# Nanobody mutations against a cupin domain-containing protein

The target is a cupin domain-containing protein from Alphaproteobacteria.

Target sequence: MGGKKLLIVALAAPALFATVTTRAQDNAVHGVARVVLGAALPAAAPGQELSLRRVTFAPKASIPGEVHPGMQVVSVVSGHLGLQVLGGVALVRRVQPDGSMGPQQEVHAGPTALLLNPGDTVVEMETLVLHPFNPDSQPLVVLAASLLQIGKPQSIAIQQPVVIR

Starting nanobody, numbered sequentially rather than by an antibody scheme: EVQLVESGGGLVQPGGSLRLSCAASGFTFSDYYMAWFRQAPGKEREFVAESDTSGILEYGASVVGRFTMSRDDSKNTVYLQMNSLRAEDTAVYYCAASRGSSLTLRPDYWGQGTLVTVSS

The two are predicted to dock like this:
Amino acid sequence: MGGKKLLIVALAAPALFATVTTRAQDNAVHGVARVVLGAALPAAAPGQELSLRRVTFAPKASIPGEVHPGMQVVSVVSGHLGLQVLGGVALVRRVQPDGSMGPQQEVHAGPTALLLNPGDTVVEMETLVLHPFNPDSQPLVVLAASLLQIGKPQSIAIQQPVVIR
Amino acid sequence: EVQLVESGGGLVQPGGSLRLSCAASGFTFSDYYMAWFRQAPGKEREFVAESDTSGILEYGASVVGRFTMSRDDSKNTVYLQMNSLRAEDTAVYYCAASRGSSLTLRPDYWGQGTLVTVSS
């Protein structure tokens, strides 16, 4: 269904502080919690920050669309990760029945979401625009290892939050 | 001129609660990540919590489940609700603002801090 509600807040310079006090509330993402497990400034990658996060999506929670200023590697810990690529390329590997990792697969933008199982991984390239979501009625937990540009927004919501049923 | 003014610190018993506030001025509040850091005596400054410009919250592992951050763009203010306080939460708490994430202590602006003491 094409009910796109891209809320871009672009404002002219004069009198901005008075007219925009509630803008961030319209773009709020609900049901997603992030916990920093570690972070450091690597000498081998000046200007970038290495971090590890545990991210929990409540049942049916989603991030409508996001872009990162760098790369991430995500591993599904529990639950199932719904993933739609909106732009760019994601690199996916699936855990095989014998516990080994399958071949790397490129996933390009399209209307269809993938469902990733515990142990599956995604490498999120720098230009990736993605829509991650929890399709289940149980919590989704992922680990995200990130190498991101310092001082840039970690992610940018492109659309209003969407509840997936 | 940018100002970040923390308030609400004080002495509290273990298991108690406090709510910190940080009033911000001198910049376009809605364009900034807002964060809380803390520094205990003899220790490095530590990330506590952060809100990006879309309201997504992020917490340090030592406080998750006990502390809750919120921001009110209409009042240019962030809050830190601290519950189930422990002796190791004793620190000076700093409000911070930046154009991006500040997990590694790289915010653009710092407040002067407010002292929280949890006596055991």

Every structure and binding verdict here comes from computation, not from experimental measurement.

## Y33L, T53S and T104M

This variant was a far poorer predicted binder than the starting design, with no reliable placement on the target. Originally, the binder's Y33 in CDR1 had packed on target P153 and hydrogen-bonded to the Q154 backbone. Binder T104 in CDR3 had rested against target A39, A40, L41 and E49, hydrogen-bonding to the last, while T53 in CDR2 had no steady contact. Leucine and methionine lack the original hydroxyls, but no single mutation could be blamed.

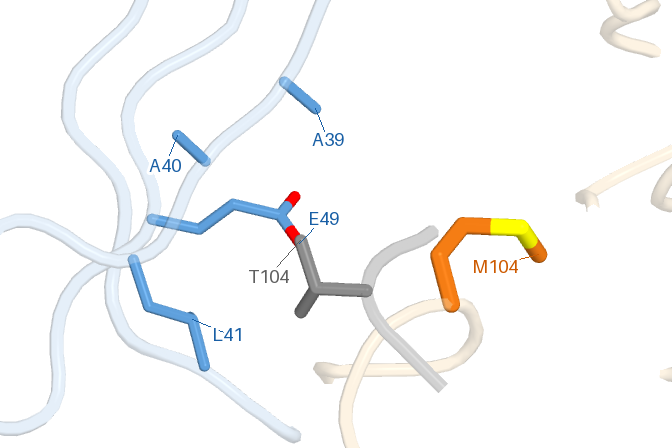
T104M overlaid on the earlier pose near A39, A40, L41 and E49, with the old side chain gray, the new one orange and target residues blue. Dashes in these pictures mark polar contacts in a single prediction; only those that persist from model to model count as bonds in the text.

## Y33F, G100E and S102T

Together these mutations were predicted to bind better, and the variant became the current lead. The pose shifted: binder F33 lay against target G151, and E100 packed on I150, where glycine had only grazed G151 to P153. T102, like the serine, made no steady contact.

Binder D52 took over the tyrosine's contacts with target P153 and Q154, and S54 also reached P153. Binder F47 lost target V36, and T104 stopped packing on A39 and E49. The gain could not be assigned to any one mutation.

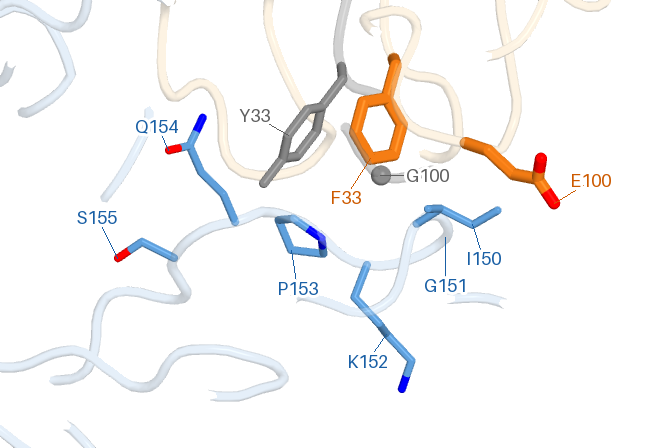
Y33F and G100E beside target residues I150 to S155.

## E58W

Tryptophan came out far behind the current lead in the prediction, with no dependable pose. The binder's E58 in CDR2 had packed on target R34, V36 and R53, formed a salt bridge with R53 and hydrogen-bonded to Q154. A bulky, neutral ring probably suited this arginine-flanked site poorly.

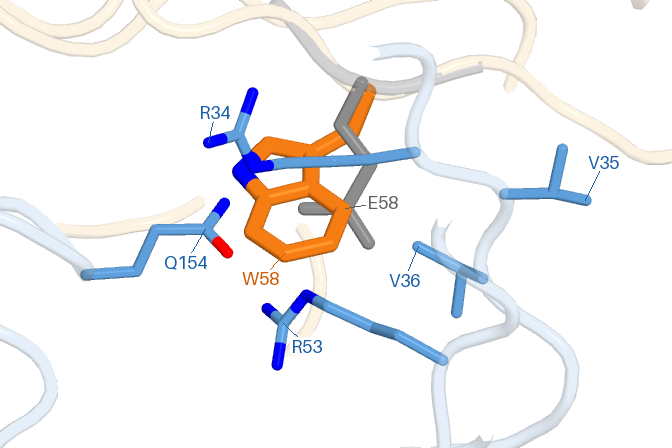
E58W overlaid on the earlier pose near target R34, V36, R53 and Q154.

## L57T, E100G and S101V

The modelled interface deteriorated sharply, and no convincing complex emerged. Binder L57 had only brushed target R34, but E100 had packed on I150, and S101 had hydrogen-bonded to E49 and paired backbones with I150. Removing the glutamate side chain and serine hydroxyl together may have loosened CDR3.

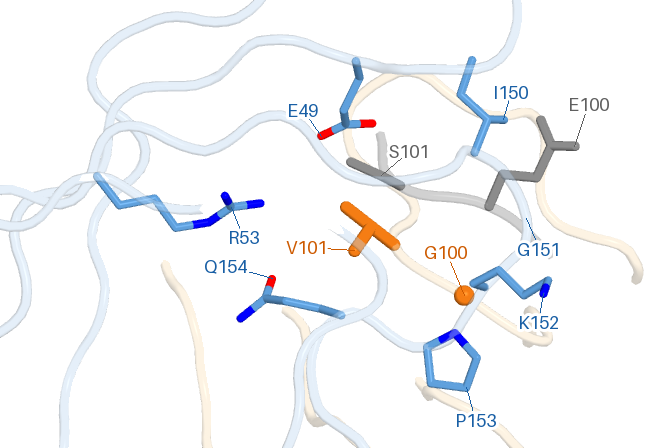
S101V and E100G near target E49, I150 and G151.

## F33P, I56L and L105K

This combination was predicted to bind much worse and could not be placed with confidence. Binder F33 had contacted target G151, I56 had nestled against R34, Q154 and S155, and L105 had lain on L41. Proline restricts the backbone, leucine moves a branch point and lysine brings charge to a hydrophobic contact, so any could have contributed.

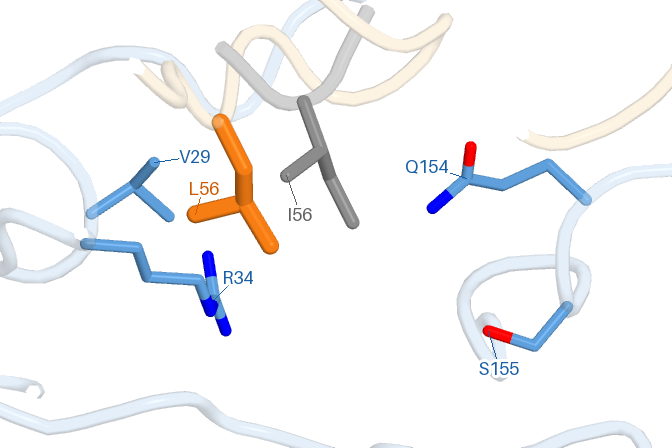
I56L among target V29, R34, Q154 and S155.

## D52L

Leucine alone made a much poorer predicted binder, without a trustworthy pose. Binder D52 in CDR2 had packed on target P153 and hydrogen-bonded to the Q154 backbone. Leucine's side chain cannot make that bond, which suggested that the site needed a polar partner.

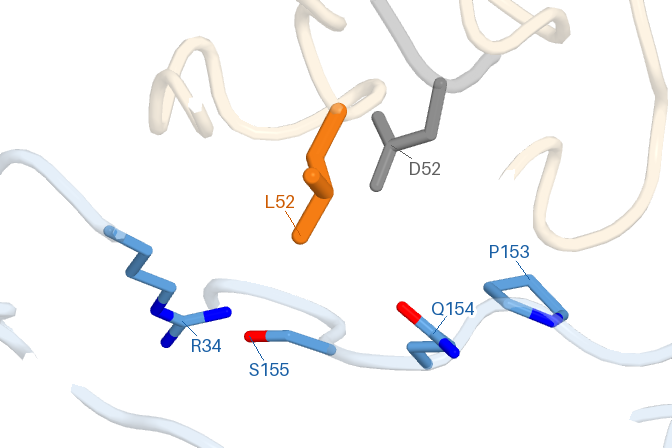
D52L near target P153, Q154 and S155.

## L57T, E100G and T104Y

These mutations fell far behind in the prediction, leaving the binding mode unresolved. Binder T104 had packed on target A40 and L41 and hydrogen-bonded to E49, and tyrosine may have been too large there. However, L57T beside target R34 and E100G at the I150 contact had already appeared in an unsuccessful variant, so tyrosine's share was unclear.

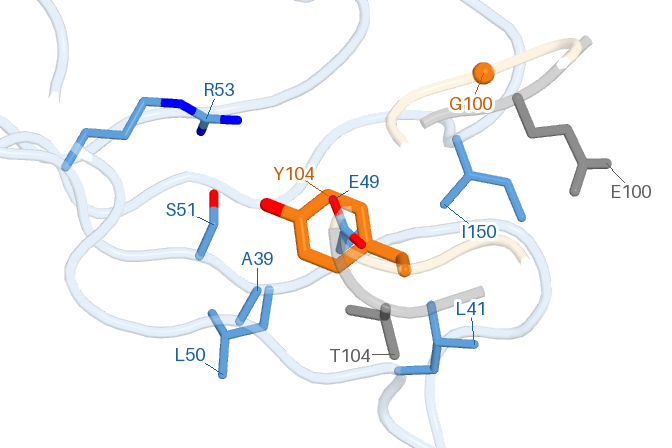
T104Y and E100G overlaid on the earlier pose near target A39, L41, E49 and I150.

## L57E, E58T and T104L

Predicted binding dropped steeply, and the nanobody found no well-defined position. Threonine at binder position 58 could not keep the salt bridge to target R53, and a glutamate at 57, which had scarcely reached R34, apparently did not compensate. T104L also removed a hydroxyl beside target E49, so the causes remained entangled.

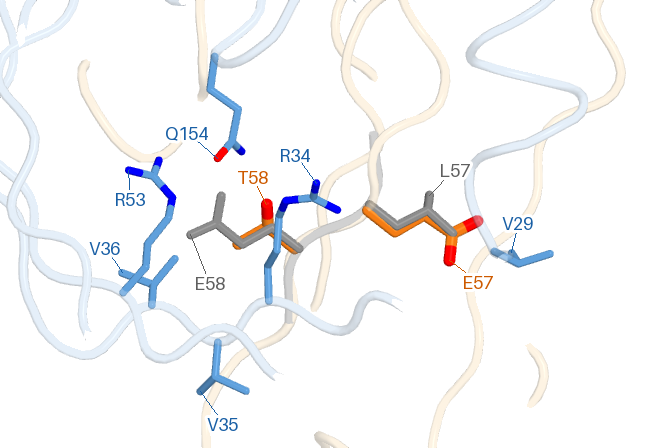
E58T and L57E overlaid on the earlier pose near target R34, V36 and R53.

## L103I

The isoleucine variant was predicted to bind worse. Binder L103 in CDR3 had packed on target V36 and E49, whereas I103 kept only V36. Binder T104 gained packing on A39 and E49, but S101 lost its hydrogen bonds to E49 and I150, and D52 lost its bond to Q154. Branching closer to the backbone may have unsettled the loop.

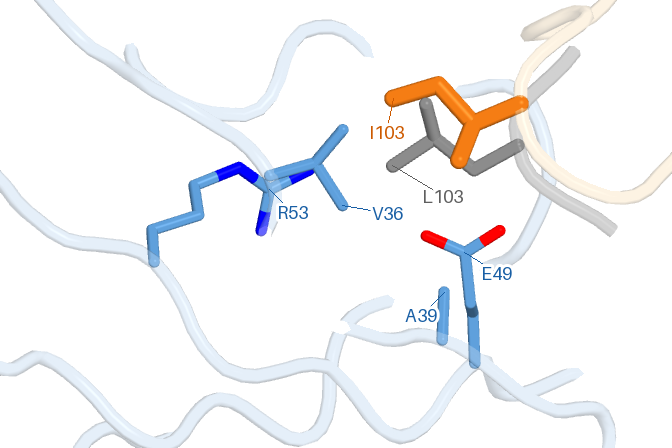
L103I near target V36, A39, E49 and R53.

## S54W

With tryptophan here, the modelled interface deteriorated badly and no credible pose remained. Binder S54 in CDR2 had sat against target P153 and hydrogen-bonded to the S155 backbone. There was probably too little room for a large ring.

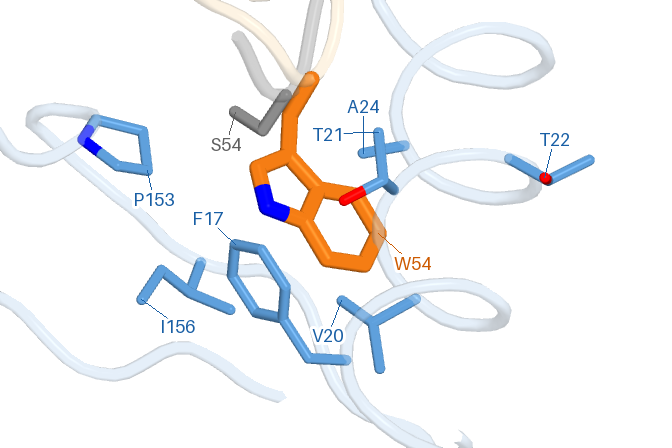
S54W overlaid on the earlier pose near target T21, T22, A24 and P153.

## R99K

Lysine left predicted binding essentially unchanged, so the current lead kept its arginine. Both side chains at this binder CDR3 position are positive, and both only skimmed target G151.

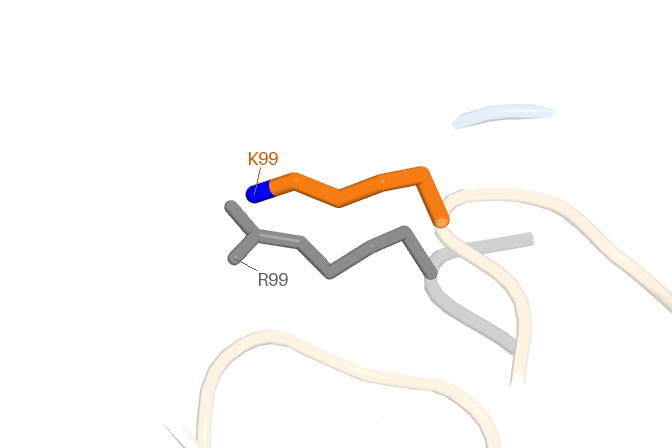
R99K, with no target residue close enough to be drawn.

## D52I, T53K and S54V

This CDR2 variant was a far poorer predicted binder, with an uncertain placement. Binder D52 and S54 had packed on target P153 and hydrogen-bonded to the backbones of Q154 and S155, respectively, while T53 had hardly reached P153. Losing the aspartate could have been enough, as D52L suggested, though added bulk may also have mattered.

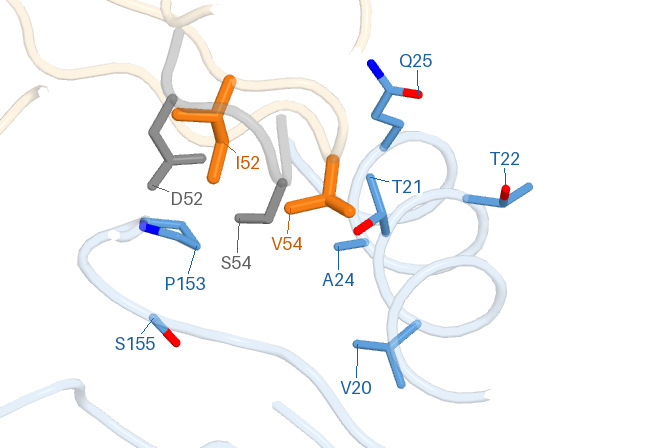
S54V and D52I overlaid on the earlier pose near target A24, P153 and S155.

## S54G

Glycine came out ahead in the prediction, and this variant became the current lead. Binder G54 gave up serine's packing on target P153 and its bond to S155, only grazing R23 and P153, while framework F47 regained its contact with target V36. Alongside S54W, this suggested that room or backbone flexibility mattered more here than the hydrogen bond.

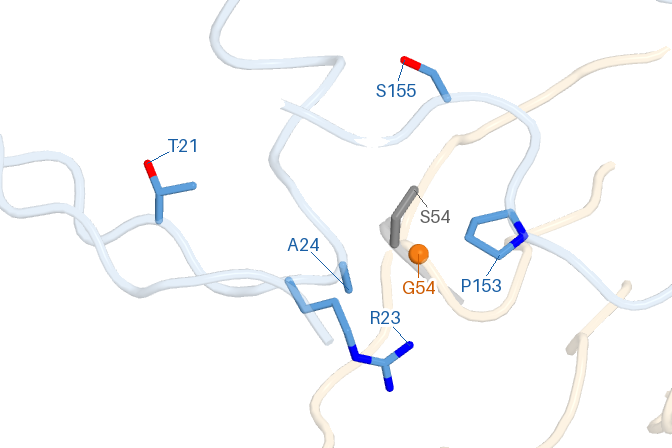
S54G near target R23, A24, P153 and S155.

## P107A

The modelled interface improved, and alanine was carried into the current lead. Neither residue at this binder CDR3 position touched the target steadily. Binder T104 gained packing on target A39 but lost its hydrogen bonds to E49, and L105 left L41. These contacts did not explain the gain, though removing proline may have let the loop settle differently.

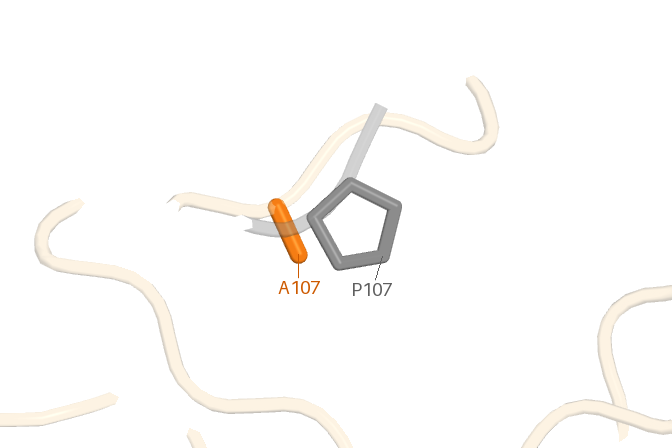
P107A, with no target residue near enough to appear.

## S98G

This variant was a poorer predicted binder than the current lead. Neither serine nor glycine at the base of the binder's CDR3 made steady target contact, so the contacts offered no explanation. Extra loop flexibility was one possibility.

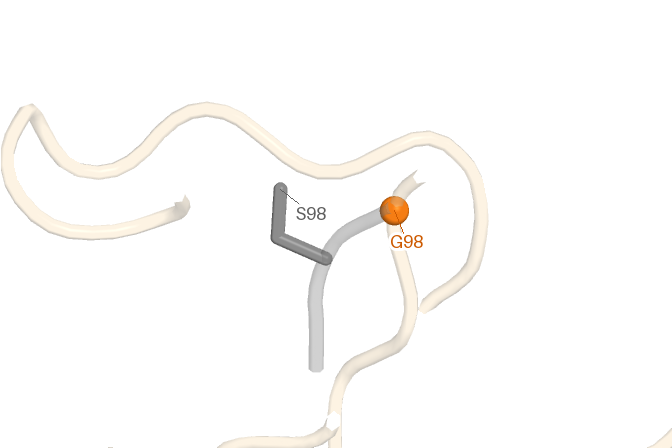
S98G, with no target residue within drawing range.

## T53F, G55W and S101M

The trio was predicted to bind far worse and yielded no reliable complex. Binder T53 had made a backbone hydrogen bond to target R23, and G55 had lightly touched R23 and A24, so aromatic rings may have crowded that helix. Methionine also removed the hydroxyl of binder S101, which had bonded to target E49.

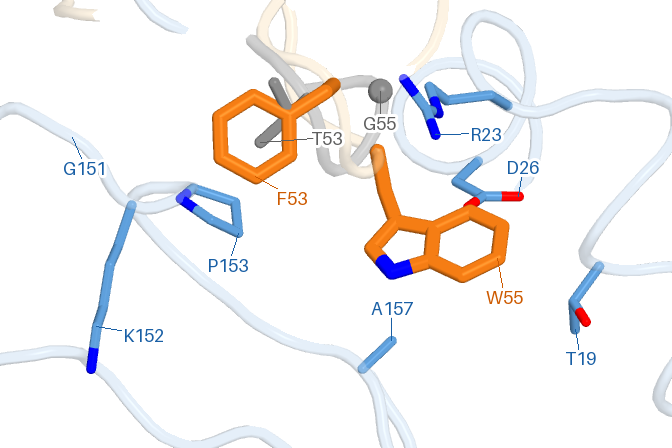
G55W and T53F overlaid on the earlier pose near target R23, D26 and P153.

## T104L

On its own, leucine came out far behind in the prediction. It packed on target A39, A40 and L41 just as binder T104 had, but the pose shifted. Because the current lead had already lost this position's hydrogen bonds to E49, size or shape was the likelier problem, consistent with the methionine and tyrosine variants.

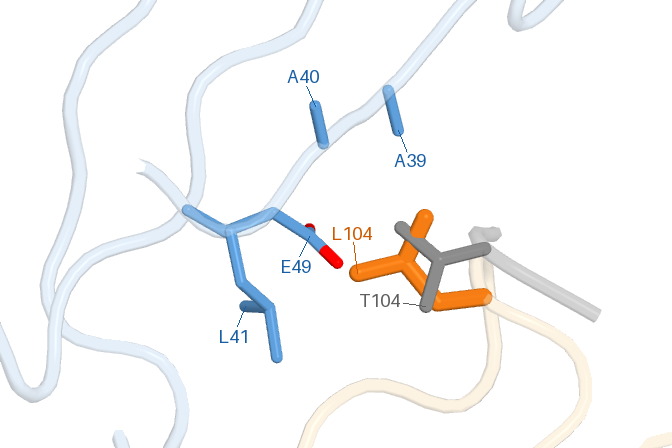
T104L beside target A39, A40, L41 and E49.

## L103D

Aspartate made a much poorer predicted binder, and the pose became uncertain. Binder L103 had packed on target V36 and E49. A short acidic side chain probably gave up hydrophobic contact with the valine while being repelled by the glutamate.

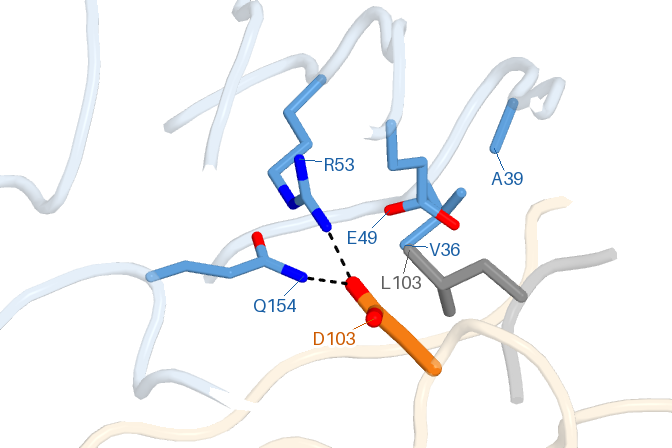
L103D near target V36, A39, E49 and R53.

## The best design and what this target favors

The best design carried Y33F, S54G, G100E, S102T and P107A. It was a far better predicted binder than the starting nanobody, with a confidently modelled interface.

Its sequence: EVQLVESGGGLVQPGGSLRLSCAASGFTFSDYFMAWFRQAPGKEREFVAESDTGGILEYGASVVGRFTMSRDDSKNTVYLQMNSLRAEDTAVYYCAASRESTLTLRADYWGQGTLVTVSS

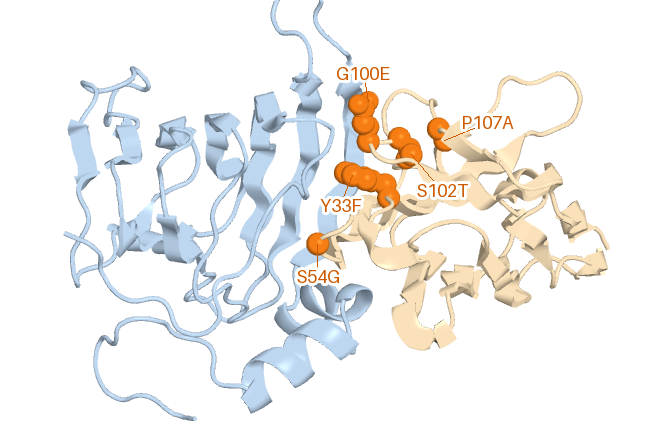
The final complex, with the target pale blue, the binder pale orange and side chains that differ from the start as orange spheres.

In CDR2, the predictions favored an acidic residue at binder position 58 to pair with target R53, and aspartate at 52 to hydrogen-bond to the Q154 backbone. Glycine did best among the residues tried at 54. Binder Y59 paired its backbone with target R34 and V36, while framework F47 and V64 packed on V36 and V35, and D73 formed a salt bridge with R23. None of those four was varied.

In CDR3, the predictions favored leucine at 103 against target V36 and E49, a compact threonine at 104 against A39 to L41, serine over glycine at 98 and alanine over proline at 107. Binder F33 on target G151, E100 on I150 and S101 bonding to E49 and I150 also supported the modelled interface, though they were only changed in combinations.

The predictions argued against bulk at binder positions 54 and 104, hydrophobic replacements for the acids at 52 and 58, and negative charge or branching next to the backbone at 103.